# Designing an antibody Fv against Immunity protein 50

A phenylalanine at the end of a helix stands out in an otherwise largely acidic site on Immunity protein 50, part of a polymorphic toxin system from Flavobacteriaceae. All structures and binding outcomes here come from computation, not measurement.

Target sequence, possibly a single domain: MNFKKVDLNKTCNGMNCEFSVLNLRDTHLIDILHIKFNGIYRPGSMGKSELGYMTGNYELGKAVWRPFKIIIDISEVEYKWGDDMELLLDISDPKSSVMIVGNKNRKAISTLMFGMDTEKDIVDNKFIFDDLEKGIEKLKRK

Starting Fv: VH: QVQLQESGPGLVKPSETLSLTCTVSGFSHNFYKIHWVRQAPGKGLEWLGVIIQFLGEFYNTPFTSRLTISVDTSKNQFSLKLSSVTAADTAVYYCARDRSRVLEHWGQGTLVTVSS VL: EIVLTQSPDFQSVTPKEKVTITCRASQSLSSYLHWYQQKPDQSPKLLIKHASTLESGIPSRFSGSGSGTDFTLTINSLEAEDAATYYCQQSYSSLWTFGQGTKLEIK

This is the structural model for those sequences.
């Protein structure tokens, strides 16, 4: 039997991840880690690779930089359907993180979480935001 | 594995408030969707409502004026309060965890009897 | 409100027979219809999710089919341990509902 080499950043083709940090204080500690995903979350079971990529890089970023707070930014991710996207919320800690959504996923995530007939919006301005700056302001108060 | 345990008083007087707690434990998750379902003796399952932790609640229409579902995030304890109870509220009460809009895990249930 | 109507309400069957239970919805659910089994004095247990996906650990004699408004739970070779009440449940709406239940008895 032979082990085969694999690469976390090659687990899907249509998505990338950017890490950036913010220090709000004059210390070497990382106050906020911004994890931004870009690309397409493929529909249905095909999106399992994109989910694995996103959750894997989230945990990697947490472990590497050990930030006090995290922004999970999917504002540029195209998502239409696939139940597994719920797992990205599942691993988040609303006490120390916020999620930024965009127009290519906001409605689809709302129906995923609340029902196909929902009038409720996933953007609550407490945990999930449609604006990065509002998300940053929320984390400063946590 | 996720485990759910309902707890509360087995007997409640008419016109008072029924109060139950669902304690969720198991493999680490920071986000839960918890439903309450009840079953009157000899009857079918009746969906009461859901709390989607940090995101909000939905209640079955007949219960909107009497039912509150809430969470204590420090303890991962979910509460059900049903006010102004009558004998018709006598049932086994279940909490259940929702994944992908399906009730995968159920508690064992707790019988609540409404009686003077 | 989405109403789910099961048929039959009750059925007495012998072991090894094929059993079919239907669930009809008052509006299209796509595939957001699920089946649960409840044995006497037990909590409900998930059998079939999303109309046709068998839950892990459930015997392969159980199957689900349908979409839209008409759904079917099938037990291909009934066993004595399958004596239970079966419920369909929709999660298409933010307000969930159960069918009225179908009770199966053995013999």
């Amino acid at each position: 039997m032979n082990f085969k080499k694999v690469d976390l950043n090659k687990t899907c083709n249509g998505m990338n991840c950017e890490f950036s940090v913010l220090n709000l204080r004059d210390t070497h500690l990382i106050d906020i880690l911004h994890i931004k995903f870009n690309g397409i979350y493929r529909p249905g079971s095909m999106g399992k690779s994109e989910l694995g990529y996103m959750t894997g890089n989230y945990e990697l970023g947490k472990a590497v930089w050990r930030p006090f707070k995290i922004i999970i930014d999917i504002s540029e991710v195209e998502y239409k359907w696939g139940d597994d996207m719920e797992l990205l919320l599942d691993i988040s800690d609303p006490k120390s993180s916020v999620m930024i959504v965009g127009n290519k996923n906001r409605k689809a995530i709302s129906t995923l979480m609340f029902g196909m007939d929902t009038e409720k919006d996933i953007v609550d301005n407490k945990f999930i935001f449609d604006d990065l700056e509002k998300g940053i302001e929320k984390l400063k108060r946590k | 594995q996720v485990q759910l345990q309902e707890s509360g008083p087995g007997l409640v007087k008419p016109s008072e408030t029924l109060s139950l707690t669902c304690t969720v434990s198991g493999f680490s998750h920071n986000f839960y969707k918890i439903h309450w379902v009840r079953q009157a003796p000899g009857k079918g399952l009746e969906w009461l409502g859901v709390i989607i932790q940090f995101l909000g609640e939905f209640y079955n229409t007949p219960f909107t004026s009497r039912l509150t579902i809430s969470v204590d995030t420090s303890k991962n304890q979910f509460s059900l309060k049903l006010s102004s109870v009558t004998a018709a509220d006598t049932a086994v009460y279940y909490c259940a965890r929702d994944r992908s809009r399906v009730l995968e895990h159920w508690g064992q249930g707790t019988l609540v009897t409404v009686s003077s | 409100e989405i109403v789910l109507t099961q048929s039959p309400d009750f059925q007495s069957v012998t072991p090894k027979e094929k059993v079919t239970i239907t669930c009809r919805a008052s509006q299209s659910l796509s595939s957001y219809l699920h089946w649960y089994q409840q044995k006497p004095d037990q909590s409900p247990k998930l059998l079939i999710k999303h109309a046709s996906t068998l839950e892990s650990g459930i015997p392969s004699r159980f199957s689900g089919s349908g979409s839209g408004t008409d759904f079917t739970l099938t037990i291909n070779s009934l066993e004595a341990e399958d004596a239970a009440t079966y419920y369909c449940q929709q999660s298409y709406s933010s307000l969930w509902t159960f069918g009225q239940g179908t009770k199966l008895e053995i013999k």

Binder residues carry H: (heavy chain) or L: (light chain), and target residues have no prefix. Numbering is sequential along each chain.

In the starting model, H:Ile52, H:Leu55 and H:Phe58 gather around that phenylalanine, Phe114. H:Lys33 and H:Arg99 form salt bridges with Glu86 and Asp90 respectively, while CDR-L3 meets Met116 and Asp117. This Fv is the first lead.

## H:p.Gln53Glu

With H:p.Gln53Glu in CDR-H2, predicted affinity is essentially unchanged. Neither residue keeps any steady contact with the target, so the added charge probably goes unfelt. The starting Fv remains the current lead.

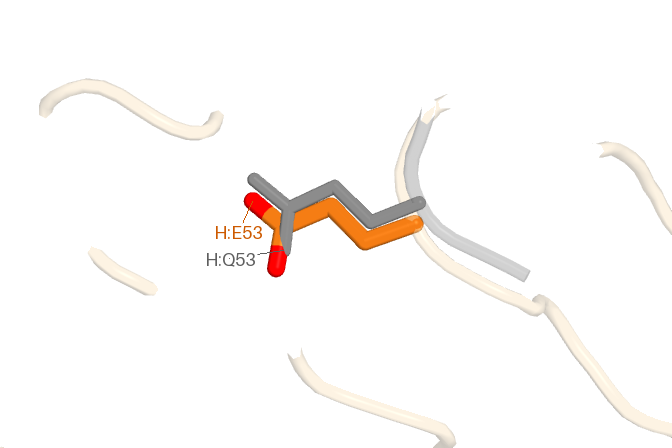
H:p.Gln53Glu, old side chain gray and new orange, with no target residue (blue in other close-ups) near enough to draw. Only one of the repeated predictions is pictured each time, with dashes for its possible hydrogen bonds; the discussion ignores those that don't recur across predictions.

## H:p.His29Asn, H:p.Lys33Arg, H:p.Leu55Thr and H:p.Arg97Tyr

This design is expected to be a far weaker binder and is dropped. In the current lead, H:His29 rests against Asp90, H:Arg97 grazes it, H:Lys33 meets Glu86 and Met113, and H:Leu55 covers Phe114. The variant cannot be placed reliably on the target, so its contacts are unknown and no single substitution can be blamed.

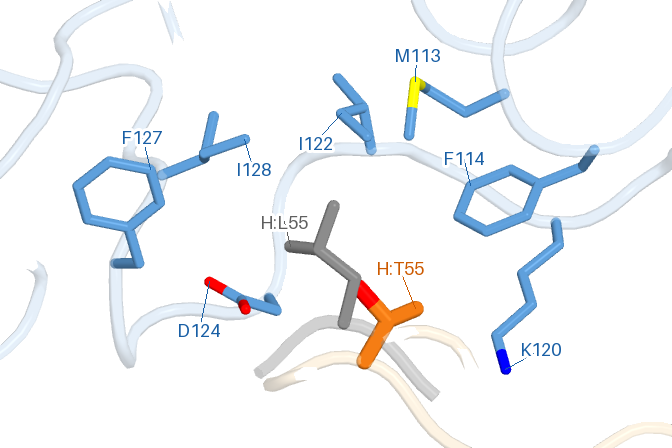
H:p.Leu55Thr with nearby target residues, including Met113, Phe114 and Ile122.

## H:p.Ser100Leu

H:p.Ser100Leu in CDR-H3 is expected to enhance affinity. Serine lies against Asp83, whereas leucine reaches Glu86 and Leu87 and keeps the backbone hydrogen bond to Glu86. Burying nonpolar surface against Leu87 is the likely benefit. Elsewhere, L:Tyr32 picks up Asp83 and H:Lys33 leaves Met113. This design becomes the current lead.

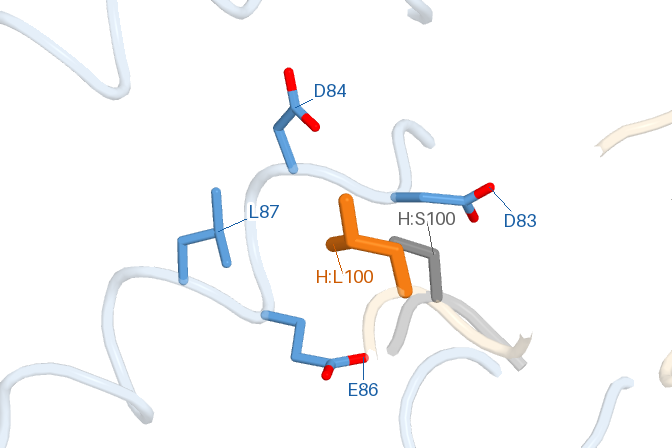
H:p.Ser100Leu beside the target's Asp83, Asp84, Glu86 and Leu87.

## H:p.Leu100His

Predicted affinity falls with H:p.Leu100His. Histidine keeps the backbone bond to Glu86 and adds a hydrogen bond to the Asp83 backbone, and H:Lys33 regains Met113. These gains apparently cannot replace leucine's fit against Glu86 and Leu87, so leucine stays.

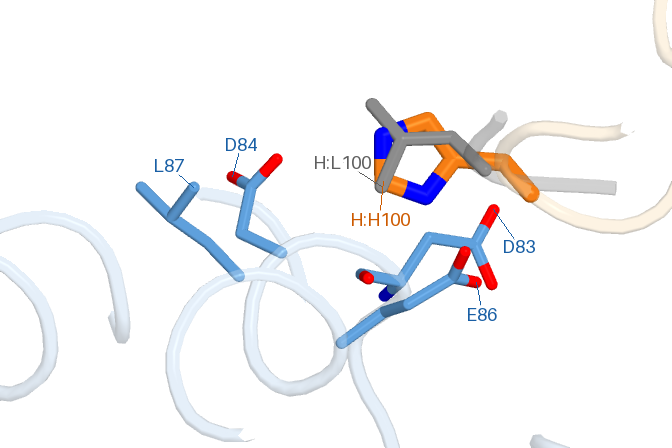
H:p.Leu100His beside the target's Asp83, Asp84, Glu86 and Leu87.

## H:p.Phe31Leu

H:p.Phe31Leu in CDR-H1 is predicted to be harmless, with no clear gain. In the current lead, the ring touches Met113. Leucine instead lies against Leu89 and Asp90 and bonds to Asp90 through its backbone, while H:His29 and H:Asn30 gain hydrogen bonds nearby. The exchange seems to balance out and is not adopted.

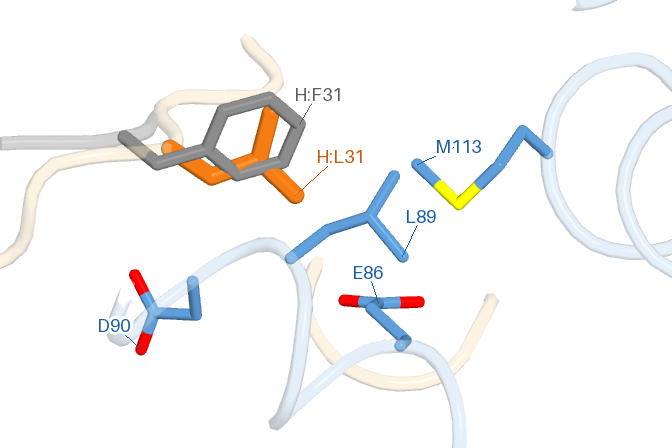
H:p.Phe31Leu among the target's Glu86, Leu89, Asp90 and Met113.

## L:p.Ser93Arg

In CDR-L3, L:p.Ser93Arg is predicted to destabilize the complex. Serine's hydrogen bond to Asp117 gives way to packing and a salt bridge with the same residue, and L:Ser94 and H:His29 gain hydrogen bonds. These contacts do not explain the loss, though immobilizing and desolvating a long charged side chain may be costly. Serine is retained.

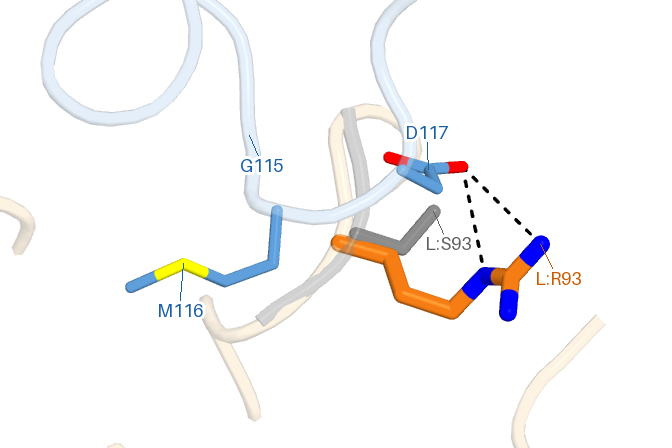
L:p.Ser93Arg next to the target's Gly115, Met116 and Asp117.

## H:p.Phe31Ile and L:p.Ser94Thr

Predicted affinity rises with this pair, and both enter the current lead. H:Ile31 trades Met113 for a nonpolar patch of Leu89, Pro94 and Phe127. L:Thr94 keeps serine's backbone bond to Asp117 and adds side-chain hydrogen bonds to Asp117 and the Phe114 backbone. H:His29 also bonds to Asp90, and H:Asn30 to the backbone of Ile91 and Ser92. Both branched side chains plausibly fit better, but their contributions cannot be separated.

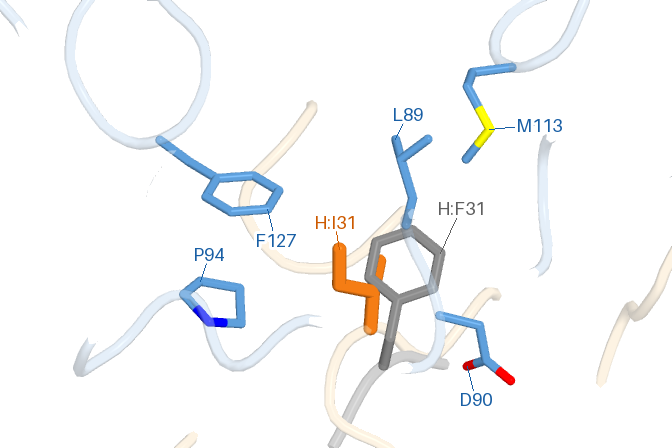
H:p.Phe31Ile among the target's Leu89, Asp90, Pro94, Met113 and Phe127.

## L:p.Leu29Val

L:p.Leu29Val leaves predicted affinity about level. This CDR-L1 position makes no lasting contact with the target as either residue, which probably explains its tolerance. The current lead stands.

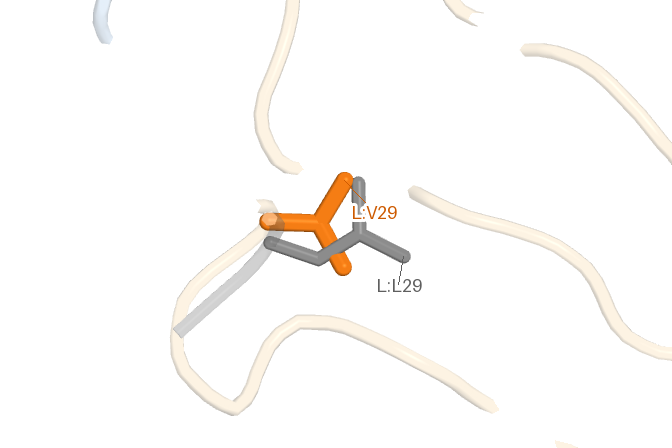
L:p.Leu29Val, with no target residue close enough to show.

## H:p.Leu55Tyr and L:p.Thr94Tyr

Together these substitutions are expected to reduce affinity sharply, and neither is kept. H:Tyr55 retains Phe114 and Ile122, reaches Asp124 and bonds to the Ile122 backbone. L:Tyr94 loses threonine's side-chain hydrogen bonds, leaving only the backbone bond to Asp117. H:Phe54 and H:Arg101 gain contacts, but CDR-H1 loses links to Asp90, Ile91 and Pro94. One or both bulky rings may shift how the Fv sits.

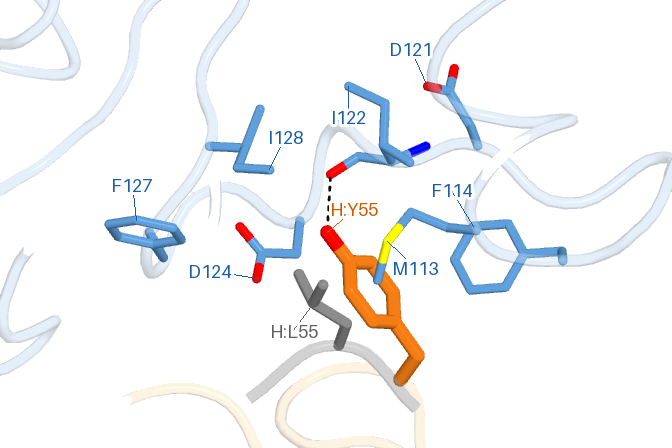
H:p.Leu55Tyr with nearby target residues, including Phe114, Ile122 and Asp124.

## H:p.His29Thr and L:p.Leu95Lys

This design is expected to bind about as well as the current lead, which stays. H:His29 leans on Asp90 and hydrogen-bonds to it, whereas threonine only brushes it. Neither L:Leu95 nor L:Lys95 engages the target steadily. The histidine contact therefore appears dispensable.

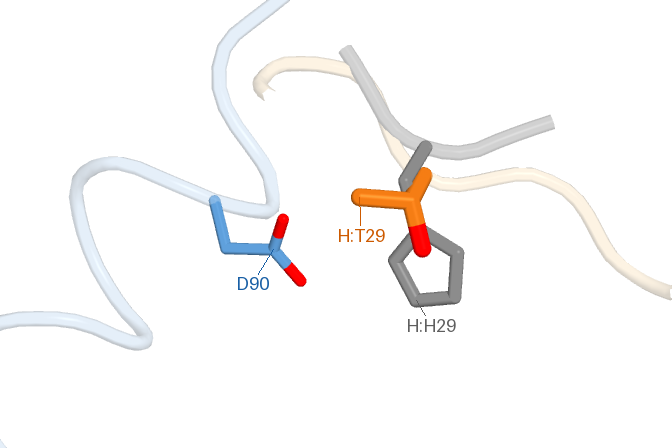
H:p.His29Thr beside the target's Asp90.

## H:p.Phe54Tyr and H:p.Phe58Leu

Predicted affinity holds steady with these CDR-H2 substitutions. H:Tyr54 still meets Pro94, and H:Leu58 still meets Phe114 and Lys120, suggesting that the packing survives modest changes in size. H:Asn30 and H:Ile31 gain hydrogen bonds to Asp90, while L:Thr94 loses its bond to Phe114. The pair is not carried forward.

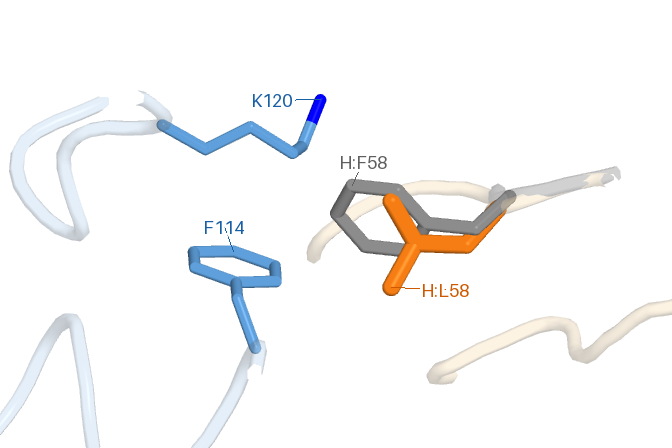
H:p.Phe58Leu beside the target's Phe114 and Lys120.

## H:p.Ser28Lys, H:p.His29Thr, H:p.Phe54Tyr and H:p.Leu103Ile

This combination is predicted to stabilize the complex and becomes the current lead. H:Lys28 skims Asp90, where serine had no steady contact. H:Thr29 keeps histidine's hydrogen bond to Asp90 without its packing, H:Tyr54 stays on Pro94, and H:Ile103, like leucine, has no regular target partner.

H:Asn30 and H:Ile31 gain hydrogen bonds to Asp90, but these also appear in the preceding, neutral design. H:Thr29 and H:Tyr54 each occur in a neutral pair too. Lysine's charge near Asp90 may help, although no variant isolates it.

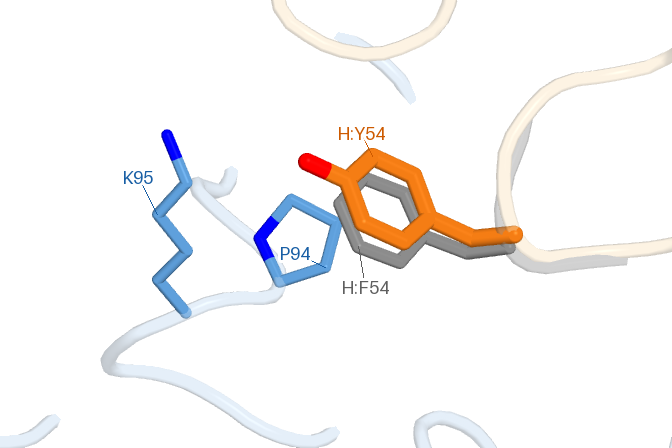
H:p.Phe54Tyr beside the target's Pro94 and Lys95.

## H:p.Thr29Arg, H:p.Lys33Tyr, L:p.Ser93Lys and L:p.Thr94Tyr

Predicted affinity falls steeply with this set, which is discarded. H:Arg29 and L:Lys93 replace hydrogen bonds with salt bridges to Asp90 and Asp117 respectively. H:Tyr33 gives up the Glu86 salt bridge for a hydrogen bond and packing. L:Tyr94 rests on Phe114 with none of threonine's hydrogen bonds, and the CDR-H1 backbone loses its bonds to Asp90. Blame cannot be assigned, but L:Tyr94 is suspect because it again accompanies a large loss.

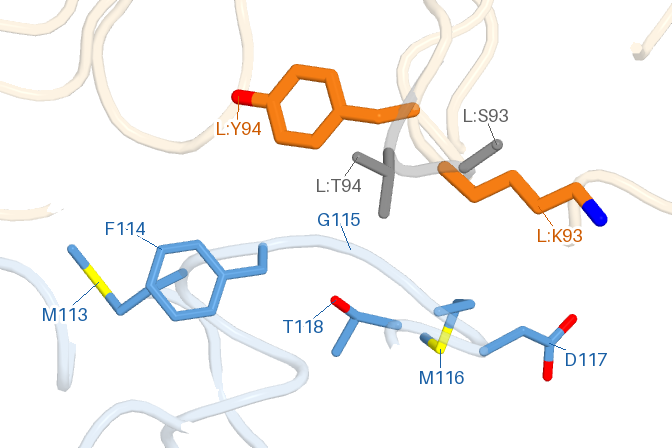
L:p.Thr94Tyr and L:p.Ser93Lys along the target's Met113 to Thr118.

## H:p.Ile52Val and H:p.Leu100Gln

This pair is predicted to be harmful and is set aside. The shorter H:Val52 keeps Phe114 but loses Met113. H:Gln100 leaves Leu87 to touch Asp83 and hydrogen-bond to Asp84, and the CDR-H1 bonds around Asp90 rearrange. Lost nonpolar packing is a likely cause, as with H:His100, though either substitution could be responsible.

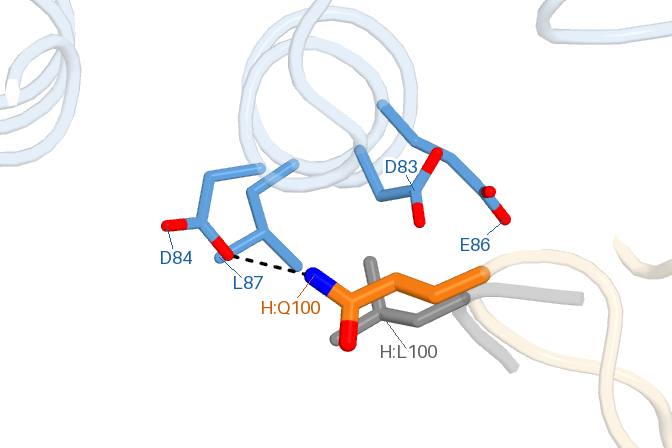
H:p.Leu100Gln beside the target's Asp83, Asp84, Glu86 and Leu87.

## H:p.Arg101His

H:p.Arg101His in CDR-H3 is predicted to be harmless but no improvement. Arginine bonds to the Thr111 backbone and lies against Met116, while histidine touches and hydrogen-bonds to Asp83 and Leu112. The two arrangements seem comparable, and arginine remains.

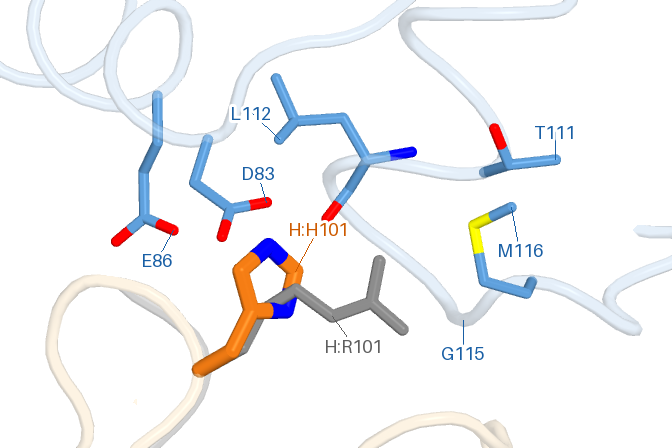
H:p.Arg101His with nearby target residues, including Asp83, Thr111, Leu112 and Met116.

## H:p.Ile52Phe and H:p.Tyr54Met

With these substitutions, the Fv is expected to be a weaker binder. H:Phe52 still meets Met113 and Phe114, and H:Met54 still meets Pro94, but H:Leu55 loses Ile122 and H:Arg101 loses Met116. The new shapes may displace other parts of the interface. Neither is kept.

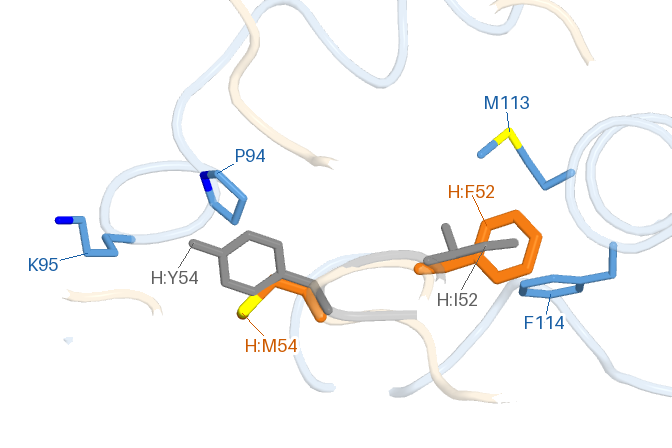
H:p.Ile52Phe and H:p.Tyr54Met with the target's Pro94, Lys95, Met113 and Phe114.

## The resulting Fv and the target's preferences

The best design overall carries H:p.Ser28Lys, H:p.His29Thr, H:p.Phe31Ile, H:p.Phe54Tyr, H:p.Ser100Leu, H:p.Leu103Ile and L:p.Ser94Thr. It is expected to be a far stronger binder than the starting Fv, and its interface is modelled with confidence.

Final Fv: VH: QVQLQESGPGLVKPSETLSLTCTVSGFKTNIYKIHWVRQAPGKGLEWLGVIIQYLGEFYNTPFTSRLTISVDTSKNQFSLKLSSVTAADTAVYYCARDRLRVIEHWGQGTLVTVSS VL: EIVLTQSPDFQSVTPKEKVTITCRASQSLSSYLHWYQQKPDQSPKLLIKHASTLESGIPSRFSGSGSGTDFTLTINSLEAEDAATYYCQQSYSTLWTFGQGTKLEIK

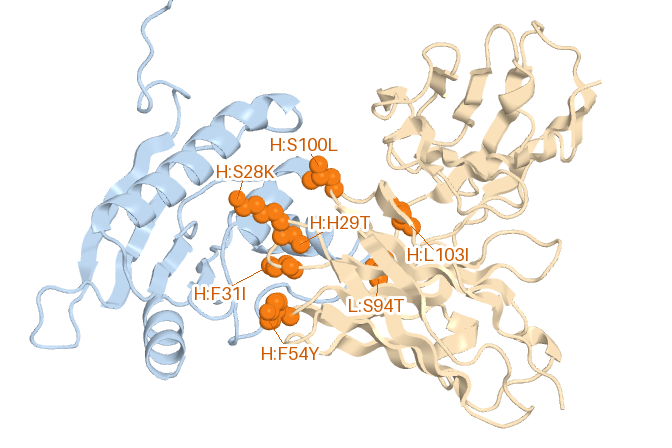
The final complex, target pale blue and binder pale orange, with side chains that differ from the start as orange spheres.

The predictions favor medium-sized aliphatic side chains on the nonpolar patches between the target's acids. The clearest case is H:Leu100 against Leu87. Combined substitutions also support H:Ile31 against Leu89, Pro94 and Phe127, and H:Ile52 and H:Leu55 around Phe114.

At Asp90 and Asp117, they favor hydrogen bonds from the backbone and from short polar residues: H:Thr29, H:Asn30, L:Ser93 and L:Thr94. Glu86 keeps H:Lys33 as its salt-bridge partner.

The predictions disfavor polar replacements for H:Leu100 and long basic replacements for L:Ser93, even when these form a salt bridge. Aromatic rings in place of H:Lys33, H:Ile52, H:Leu55 or especially L:Thr94 also look risky, although they appear only alongside other substitutions.